# Nanobody variants against an Actinomadura MerR family regulator

The target was a MerR family DNA-binding transcriptional regulator from Actinomadura, possibly a single domain of it.

Target sequence: MRIGEVARCAGVSTRAVRYYEEQGLVHADRDHNGYRVYGPESVGLVREIARLLRLGLNTDDVAMFVGCLGRGEPPSGECVDLLRIYSERLGALNERIRALTEVRDRLAAETDRIAEHMADR

Starting nanobody, numbered sequentially along the chain: DVQLVESGGGLVQAGGSLGLSCAASGTISRFNSMGWYRQAPGKQREMVATSSKDGVTAYADSAKGRFTISRDNAKNTVYLQMNSLKPEDTAVYYCNYRVLLGVFGSENYWGQGTQVTVSS

Here is the predicted structure of the unmutated complex.
Amino acid sequence: MRIGEVARCAGVSTRAVRYYEEQGLVHADRDHNGYRVYGPESVGLVREIARLLRLGLNTDDVAMFVGCLGRGEPPSGECVDLLRIYSERLGALNERIRALTEVRDRLAAETDRIAEHMADR
Amino acid sequence: DVQLVESGGGLVQAGGSLGLSCAASGTISRFNSMGWYRQAPGKQREMVATSSKDGVTAYADSAKGRFTISRDNAKNTVYLQMNSLKPEDTAVYYCNYRVLLGVFGSENYWGQGTQVTVSS
Repeated sequence: MRIGEVARCAGVSTRAVRYYEEQGLVHADRDHNGYRVYGPESVGLVREIARLLRLGLNTDDVAMFVGCLGRGEPPSGECVDLLRIYSERLGALNERIRALTEVRDRLAAETDRIAEHMADR
Repeated sequence: DVQLVESGGGLVQAGGSLGLSCAASGTISRFNSMGWYRQAPGKQREMVATSSKDGVTAYADSAKGRFTISRDNAKNTVYLQMNSLKPEDTAVYYCNYRVLLGVFGSENYWGQGTQVTVSS
């Protein structure tokens, strides 16, 4: 499959597939003319890489996740770190949610204060 | 580890049809394909057809329109239906199981090969 076919089947841009290859997350073979070719198994891999990046994982985290799941085994050795990586990313996301919640609560209180002043008219 | 069991093959007259099957057992990976390569005497091994676990297929130009690959994920088995066979299709056909490991590269597993002979 050419890069455009892989991208289309996986629901990503060709730029995204090229970026994943540059990061070592996916690899192309070369055909007899020297053009990049991907096996059909690359579609599932590219789709999963994109999904994991949307969850907020960085490329190093994605590399570890994909390598461990690609083997189909229970986590061991380096793969035991998957839980730690997810926990760290989840913790960071929870801190951002907490901060945004504080901002929302302050705005809600100010809105209520303004509404009370308007109602006194 | 993955073990591959091939079946099918044999002698057929030109214009005839033949089916191949290959079952994989062992630890089945998430990002894989199964398929068929062939090697004629004095030639390099070439891809014939492959199918991913997700049902994405690829065919060599020489196979398009004549060969059909299908896959039963419940049995981890791939099938190759070969129609309109030509003497040029004579080769040893090898089952392939390929797995992608991201930055860790890829691994390939091969069957023992099955002879397909197409007589003129």

All structures and binding effects described here were predicted by computer rather than measured.

## The CDR loops and the target's acidic residues

Computed R30G with T50W against the starting design; the outcome was strongly negative for binding. In the nanobody, R30 of CDR1 had formed a salt bridge with target E48, and T50 of CDR2 had rested against target P40. The variant could not be placed reliably on the target, and the two effects could not be separated.

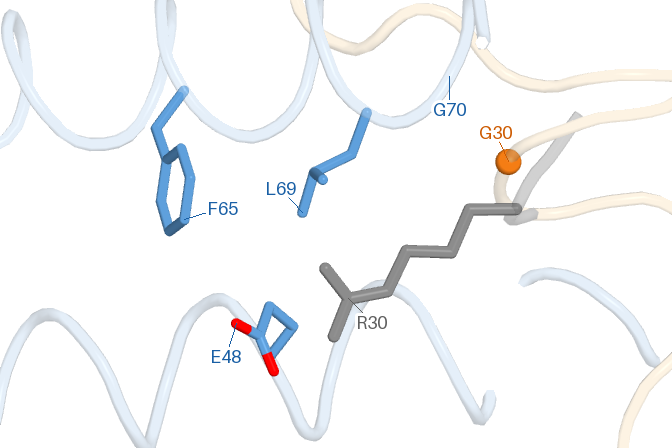
R30G near target E48, F65, L69 and G70, with the old side chain in gray, the new one in orange and target residues in blue. Here and below, any dashes link polar atoms that lie close in one sampled model; a bond that most other predictions lack is treated as absent in the text.

The S33K and S51L replacements sharply reduced predicted affinity. S33 in CDR1 had hydrogen-bonded to target E41, while S51 in CDR2 only grazed target P40. No dependable binding mode emerged. Lysine complements glutamate in charge, but either larger side chain may have lacked room.

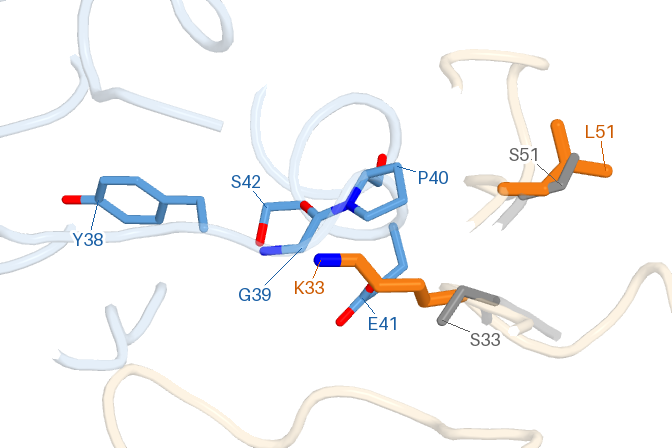
S33K and S51L, overlaid on the earlier pose, near target Y38, P40, E41 and S42.

In the S33R, G102A variant, modelled binding was far weaker than in the starting design, and its placement was again uncertain. S33 had bonded to target E41, and the backbone of G102 in CDR3 to target H27. A second long, basic residue at 33 suggested crowding, although alanine could also have distorted a loop that relied on glycine.

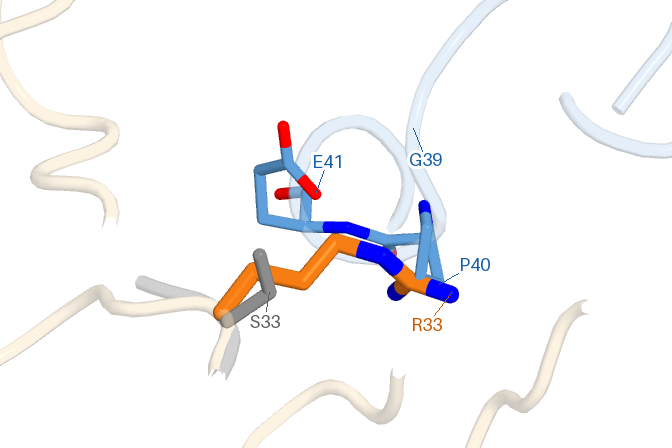
S33R, overlaid on the earlier pose, near target G39, P40 and E41.

## The CDR3 edge and the patch around target P40

Predicted engagement of the target by the F104H variant intensified, and it became the current lead. F104 in CDR3 had leaned on target G67, whereas the more polar histidine only brushed target R71. Nanobody T27 gained contact with target G72, while V103 drew away from target G24, L25 and A63. These shifts did not clearly explain the gain.

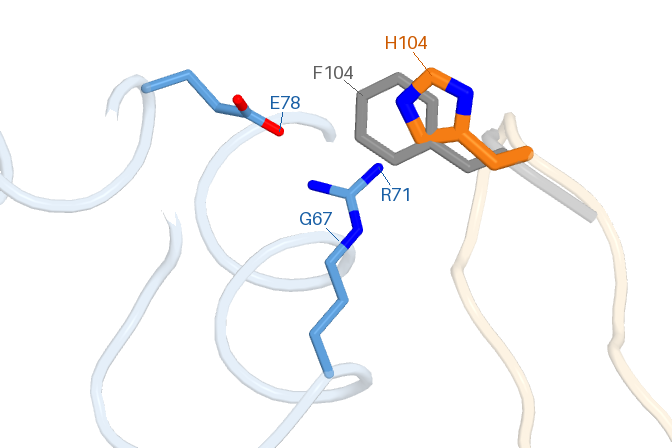
F104H near target G67, R71 and E78.

Evaluated N32S with V56I. Predicted verdict: gain, and both joined H104 in the current lead. Position 32 in CDR1 skimmed target E41 before and after, and position 56 in CDR2 kept its contacts with target M1, P40 and V43. Isoleucine may have filled that nonpolar patch better, or serine may have fitted the loop better.

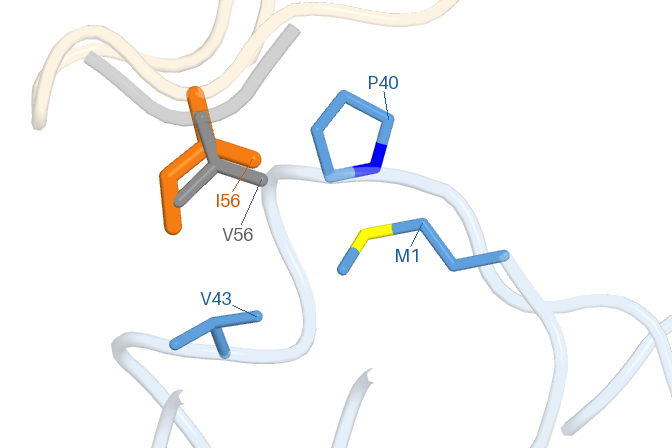
V56I near target M1, P40 and V43.

## CDR1 beside target E41 and the helices

Computed S32L against the current lead; the outcome was strongly negative for binding. Serine had made only glancing contact with target E41, yet leucine left the complex without a trustworthy arrangement. The position probably mattered through loop shape or limited space.

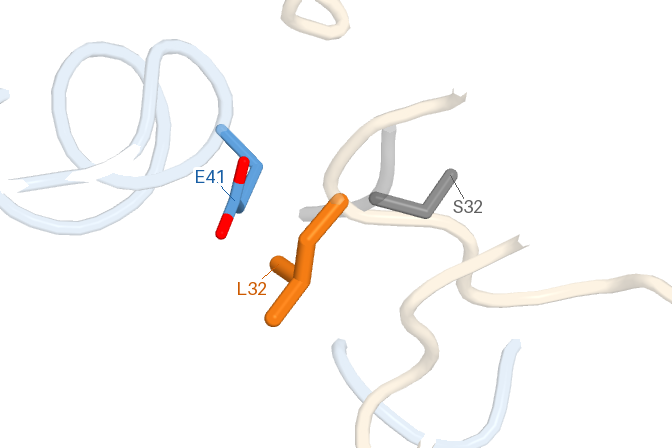
S32L, overlaid on the earlier pose, beside target E41.

The S33G replacement was about neutral for predicted affinity and was not kept. Glycine gave up the hydrogen bond to target E41, and nanobody R98 lost its close packing there, while S52 moved against that glutamate. The serine's bond therefore appeared dispensable, and small size was perhaps the more important property.

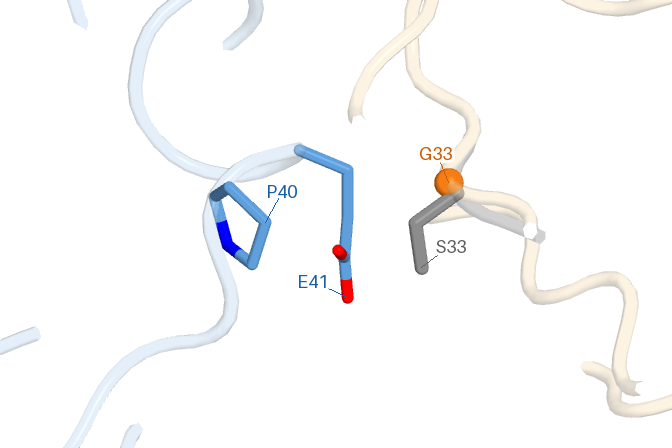
S33G near target P40 and E41.

In the F31Y variant, modelled binding was weaker than in the current lead. Both rings lay against target G44, L45, E48, V66, L69 and G70. However, nanobody R30 lost its salt bridge to target E48, and V99 lost contact with target G70. The added hydroxyl probably fitted poorly in this largely nonpolar pocket and displaced nearby residues.

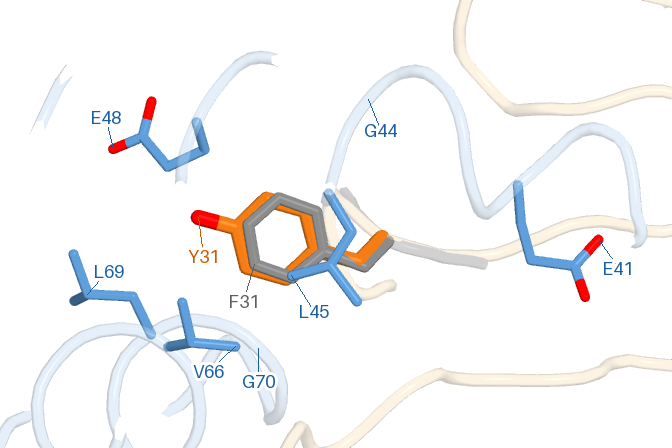
F31Y among target G44, L45, E48, V66, L69 and G70.

## Nonpolar contacts and neighboring loop positions

Predicted engagement by the I56W, L101D variant waned steeply. Tryptophan kept target P40 and V43 but exchanged M1 for C9. L101 in CDR3 had covered target G70 and R71, whereas aspartate scarcely reached target G67. Nanobody S29 and V99 also left target G70, and F31 left target L69. Trading a nonpolar contact for a charge was a plausible cause, though the tryptophan could have contributed.

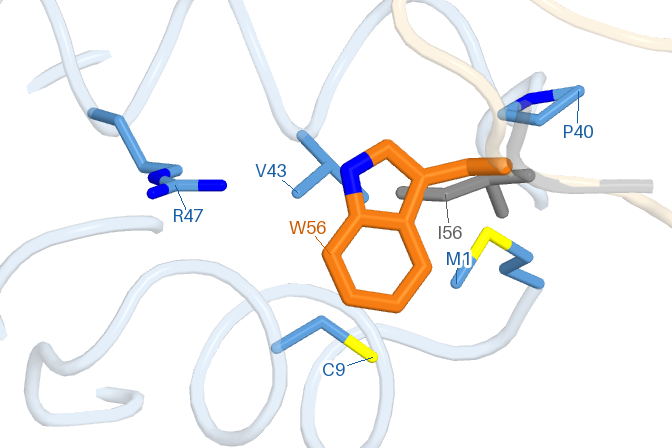
I56W near target M1, C9, P40, V43 and R47.

Evaluated S32I. Predicted verdict: a large loss. As with leucine, replacing the serine at the fringe of target E41 left no credible model of the complex. Together, the two variants suggested that position 32 could not accommodate a branched, hydrophobic side chain.

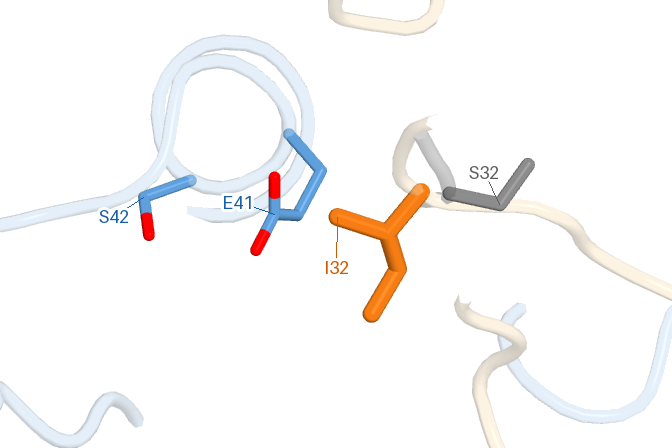
S32I, overlaid on the earlier pose, near target E41 and S42.

## CDR3 near target H27

Computed L100R with G105E against the current lead; the outcome was strongly negative for binding. L100 had nestled against target E41, S42 and L45. Arginine gave up S42 but reached target H27 and hydrogen-bonded to its backbone. E105 lost the glycine's faint contact with that histidine. Nanobody A58 also left target P40, and S29 and V99 left target G70. The new hydrogen bond apparently could not offset the disruption, whichever replacement caused it.

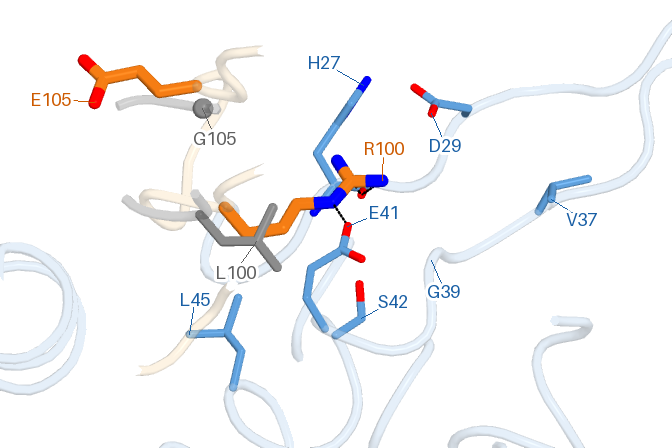
L100R and G105E near target H27, D29, E41, S42 and L45.

The G105S replacement reduced predicted affinity. Serine made no lasting contact where glycine had brushed target H27. Nanobody V103 regained target G24, but S29, V99 and L101 all lost target G70. Such distant changes suggested that glycine allowed a loop shape that seated the rest of the interface.

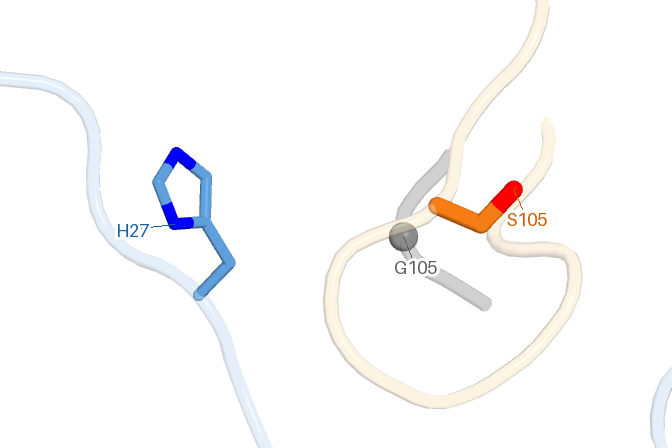
G105S beside target H27.

In the I56V, G105S variant, modelled binding was weaker than in the current lead. Valine touched target M1, P40 and V43 just as isoleucine had, while S105 again lost target H27. Nanobody S29 and V99 left target G70, and F31 left target V66. Since G105S alone had also weakened the prediction, this said little about valine versus isoleucine.

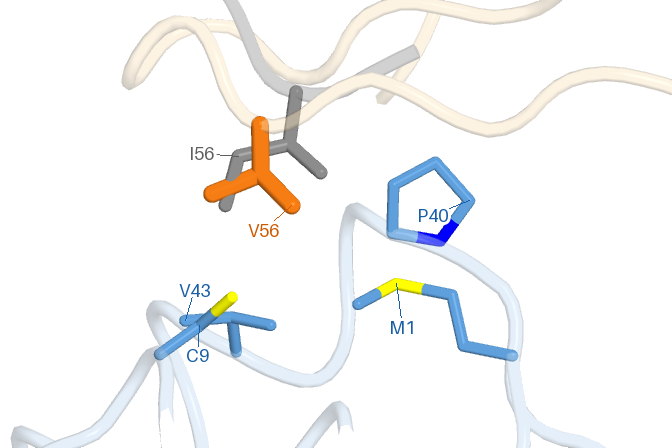
I56V near target M1, C9, P40 and V43.

## The salt bridges and the pocket around target L45

Predicted engagement by the R30K, R98P variant fell away sharply, and its position on the target was unresolved. R30 had paired with target E48, and R98 in CDR3 with target E41. Lysine preserved a positive charge, whereas proline removed one and constrained the backbone. That made R98P the likelier cause, though it was never tried alone.

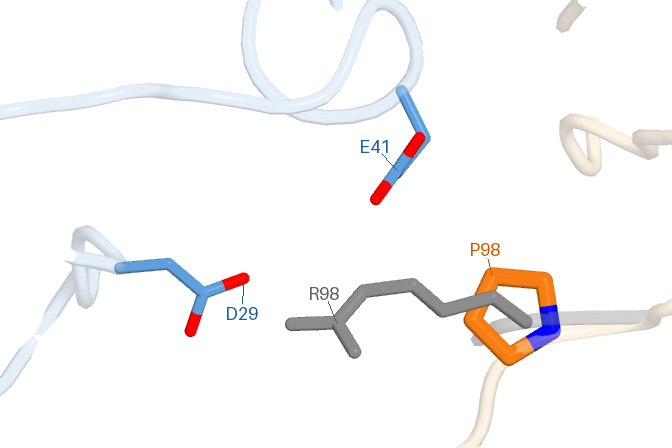
R98P, overlaid on the earlier pose, near target D29 and E41.

Evaluated F31N with V103T. Predicted verdict: loss. Of the pocket that phenylalanine had filled, asparagine reached only target L45. T103 kept the backbone hydrogen bond to target G24 and the contact with A63, and added packing against G24 and L25. Nanobody E107 also gained a salt bridge to target R71. These additions probably could not make up for the emptied pocket.

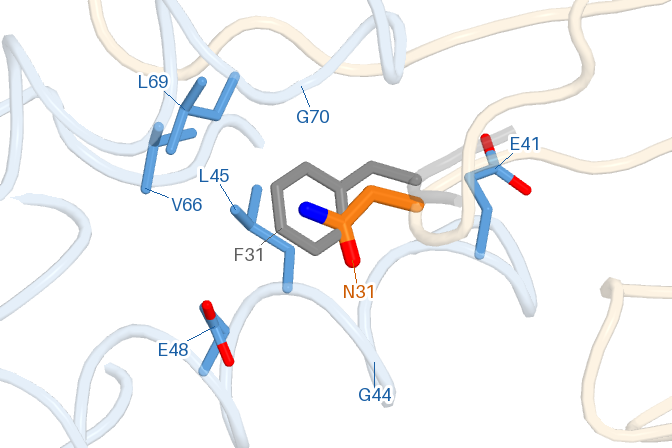
F31N among target G44, L45, E48, V66, L69 and G70.

Computed F31L with S32N against the current lead; the outcome was strongly negative for binding. Leucine held target L45 and L69 but lost G44, E48, V66 and G70, while N32, like serine, only skimmed target E41. Nanobody R30 traded its salt bridge for a backbone hydrogen bond with target L69, and L101 left target G70 and R71. Leucine seemed a poor stand-in for the broad ring, although restoring asparagine may also have cost something.

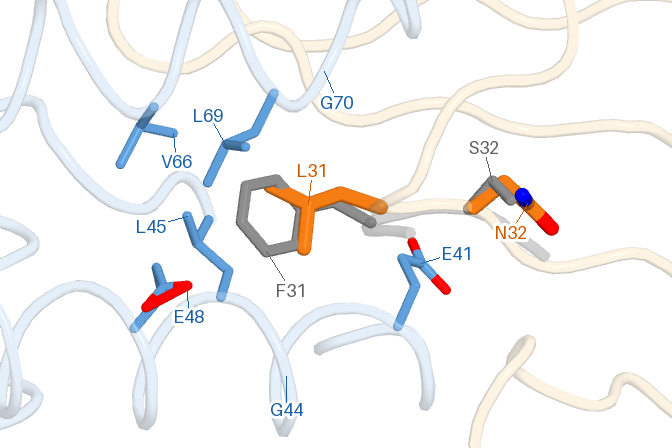
F31L and S32N near target E41, G44, L45, E48, V66 and L69.

## The CDR1 and CDR2 flanks

The R30Y and I56Y replacements enhanced predicted affinity, and both were kept. Y30 gave up the salt bridge to target E48, lay against target L69 and G72, and formed a backbone hydrogen bond with L69. Y56 kept target P40 and V43, exchanged M1 for C9, and hydrogen-bonded to target R47, a bond not seen with tryptophan. Nanobody V103 lost its backbone bond to target G24. Both tyrosines combined ring packing with a polar contact, but neither could be credited alone.

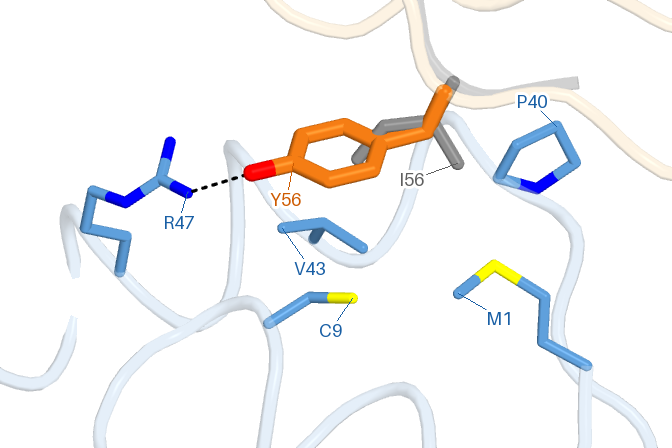
I56Y near target M1, C9, P40, V43 and R47.

## The resulting interface

This last variant was the best overall, carrying R30Y, N32S, V56Y and F104H relative to the start. It was predicted to bind far better than the starting design, with moderate confidence in the modelled interface.

Final sequence: DVQLVESGGGLVQAGGSLGLSCAASGTISYFSSMGWYRQAPGKQREMVATSSKDGYTAYADSAKGRFTISRDNAKNTVYLQMNSLKPEDTAVYYCNYRVLLGVHGSENYWGQGTQVTVSS

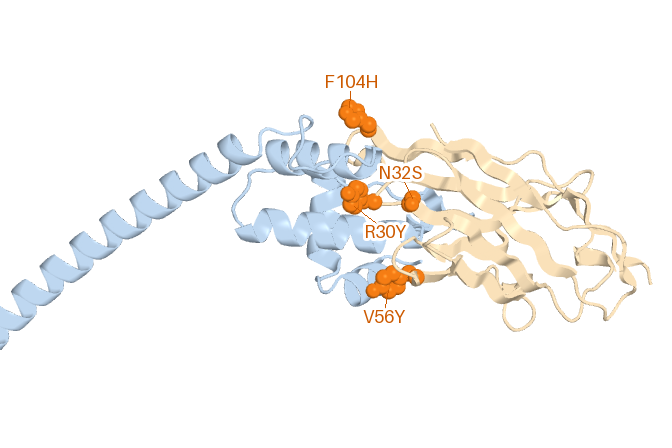
The final complex, with the target in pale blue, the nanobody in pale orange and the side chains that differ from the start as orange spheres.

The predictions favored phenylalanine at nanobody position 31, filling the pocket around target G44, L45, E48, V66 and L69. They also favored tyrosines at 30 and 56 as a pair, the first against target L69 and G72 and the second spanning P40, V43 and R47. The salt bridge to target E48 was not required.

In the best model, nanobody R98 paired with target D29 and E41, and D54 with target R47. L100 covered target L45, while S29, V99 and L101 gathered around target G70, and the G102 backbone bonded to target H27. None of these nanobody positions was varied alone, so their individual importance remained uncertain.

Away from the main contacts, the predictions favored serine at 32, serine or glycine at 33, histidine over phenylalanine at 104, and glycine at 105. They argued most directly against leucine or isoleucine at 32, tyrosine at 31 and serine at 105. Paired replacements also cautioned against smaller side chains at 31, long basic ones at 33, proline at 98, and charges in place of the leucines at 100 and 101.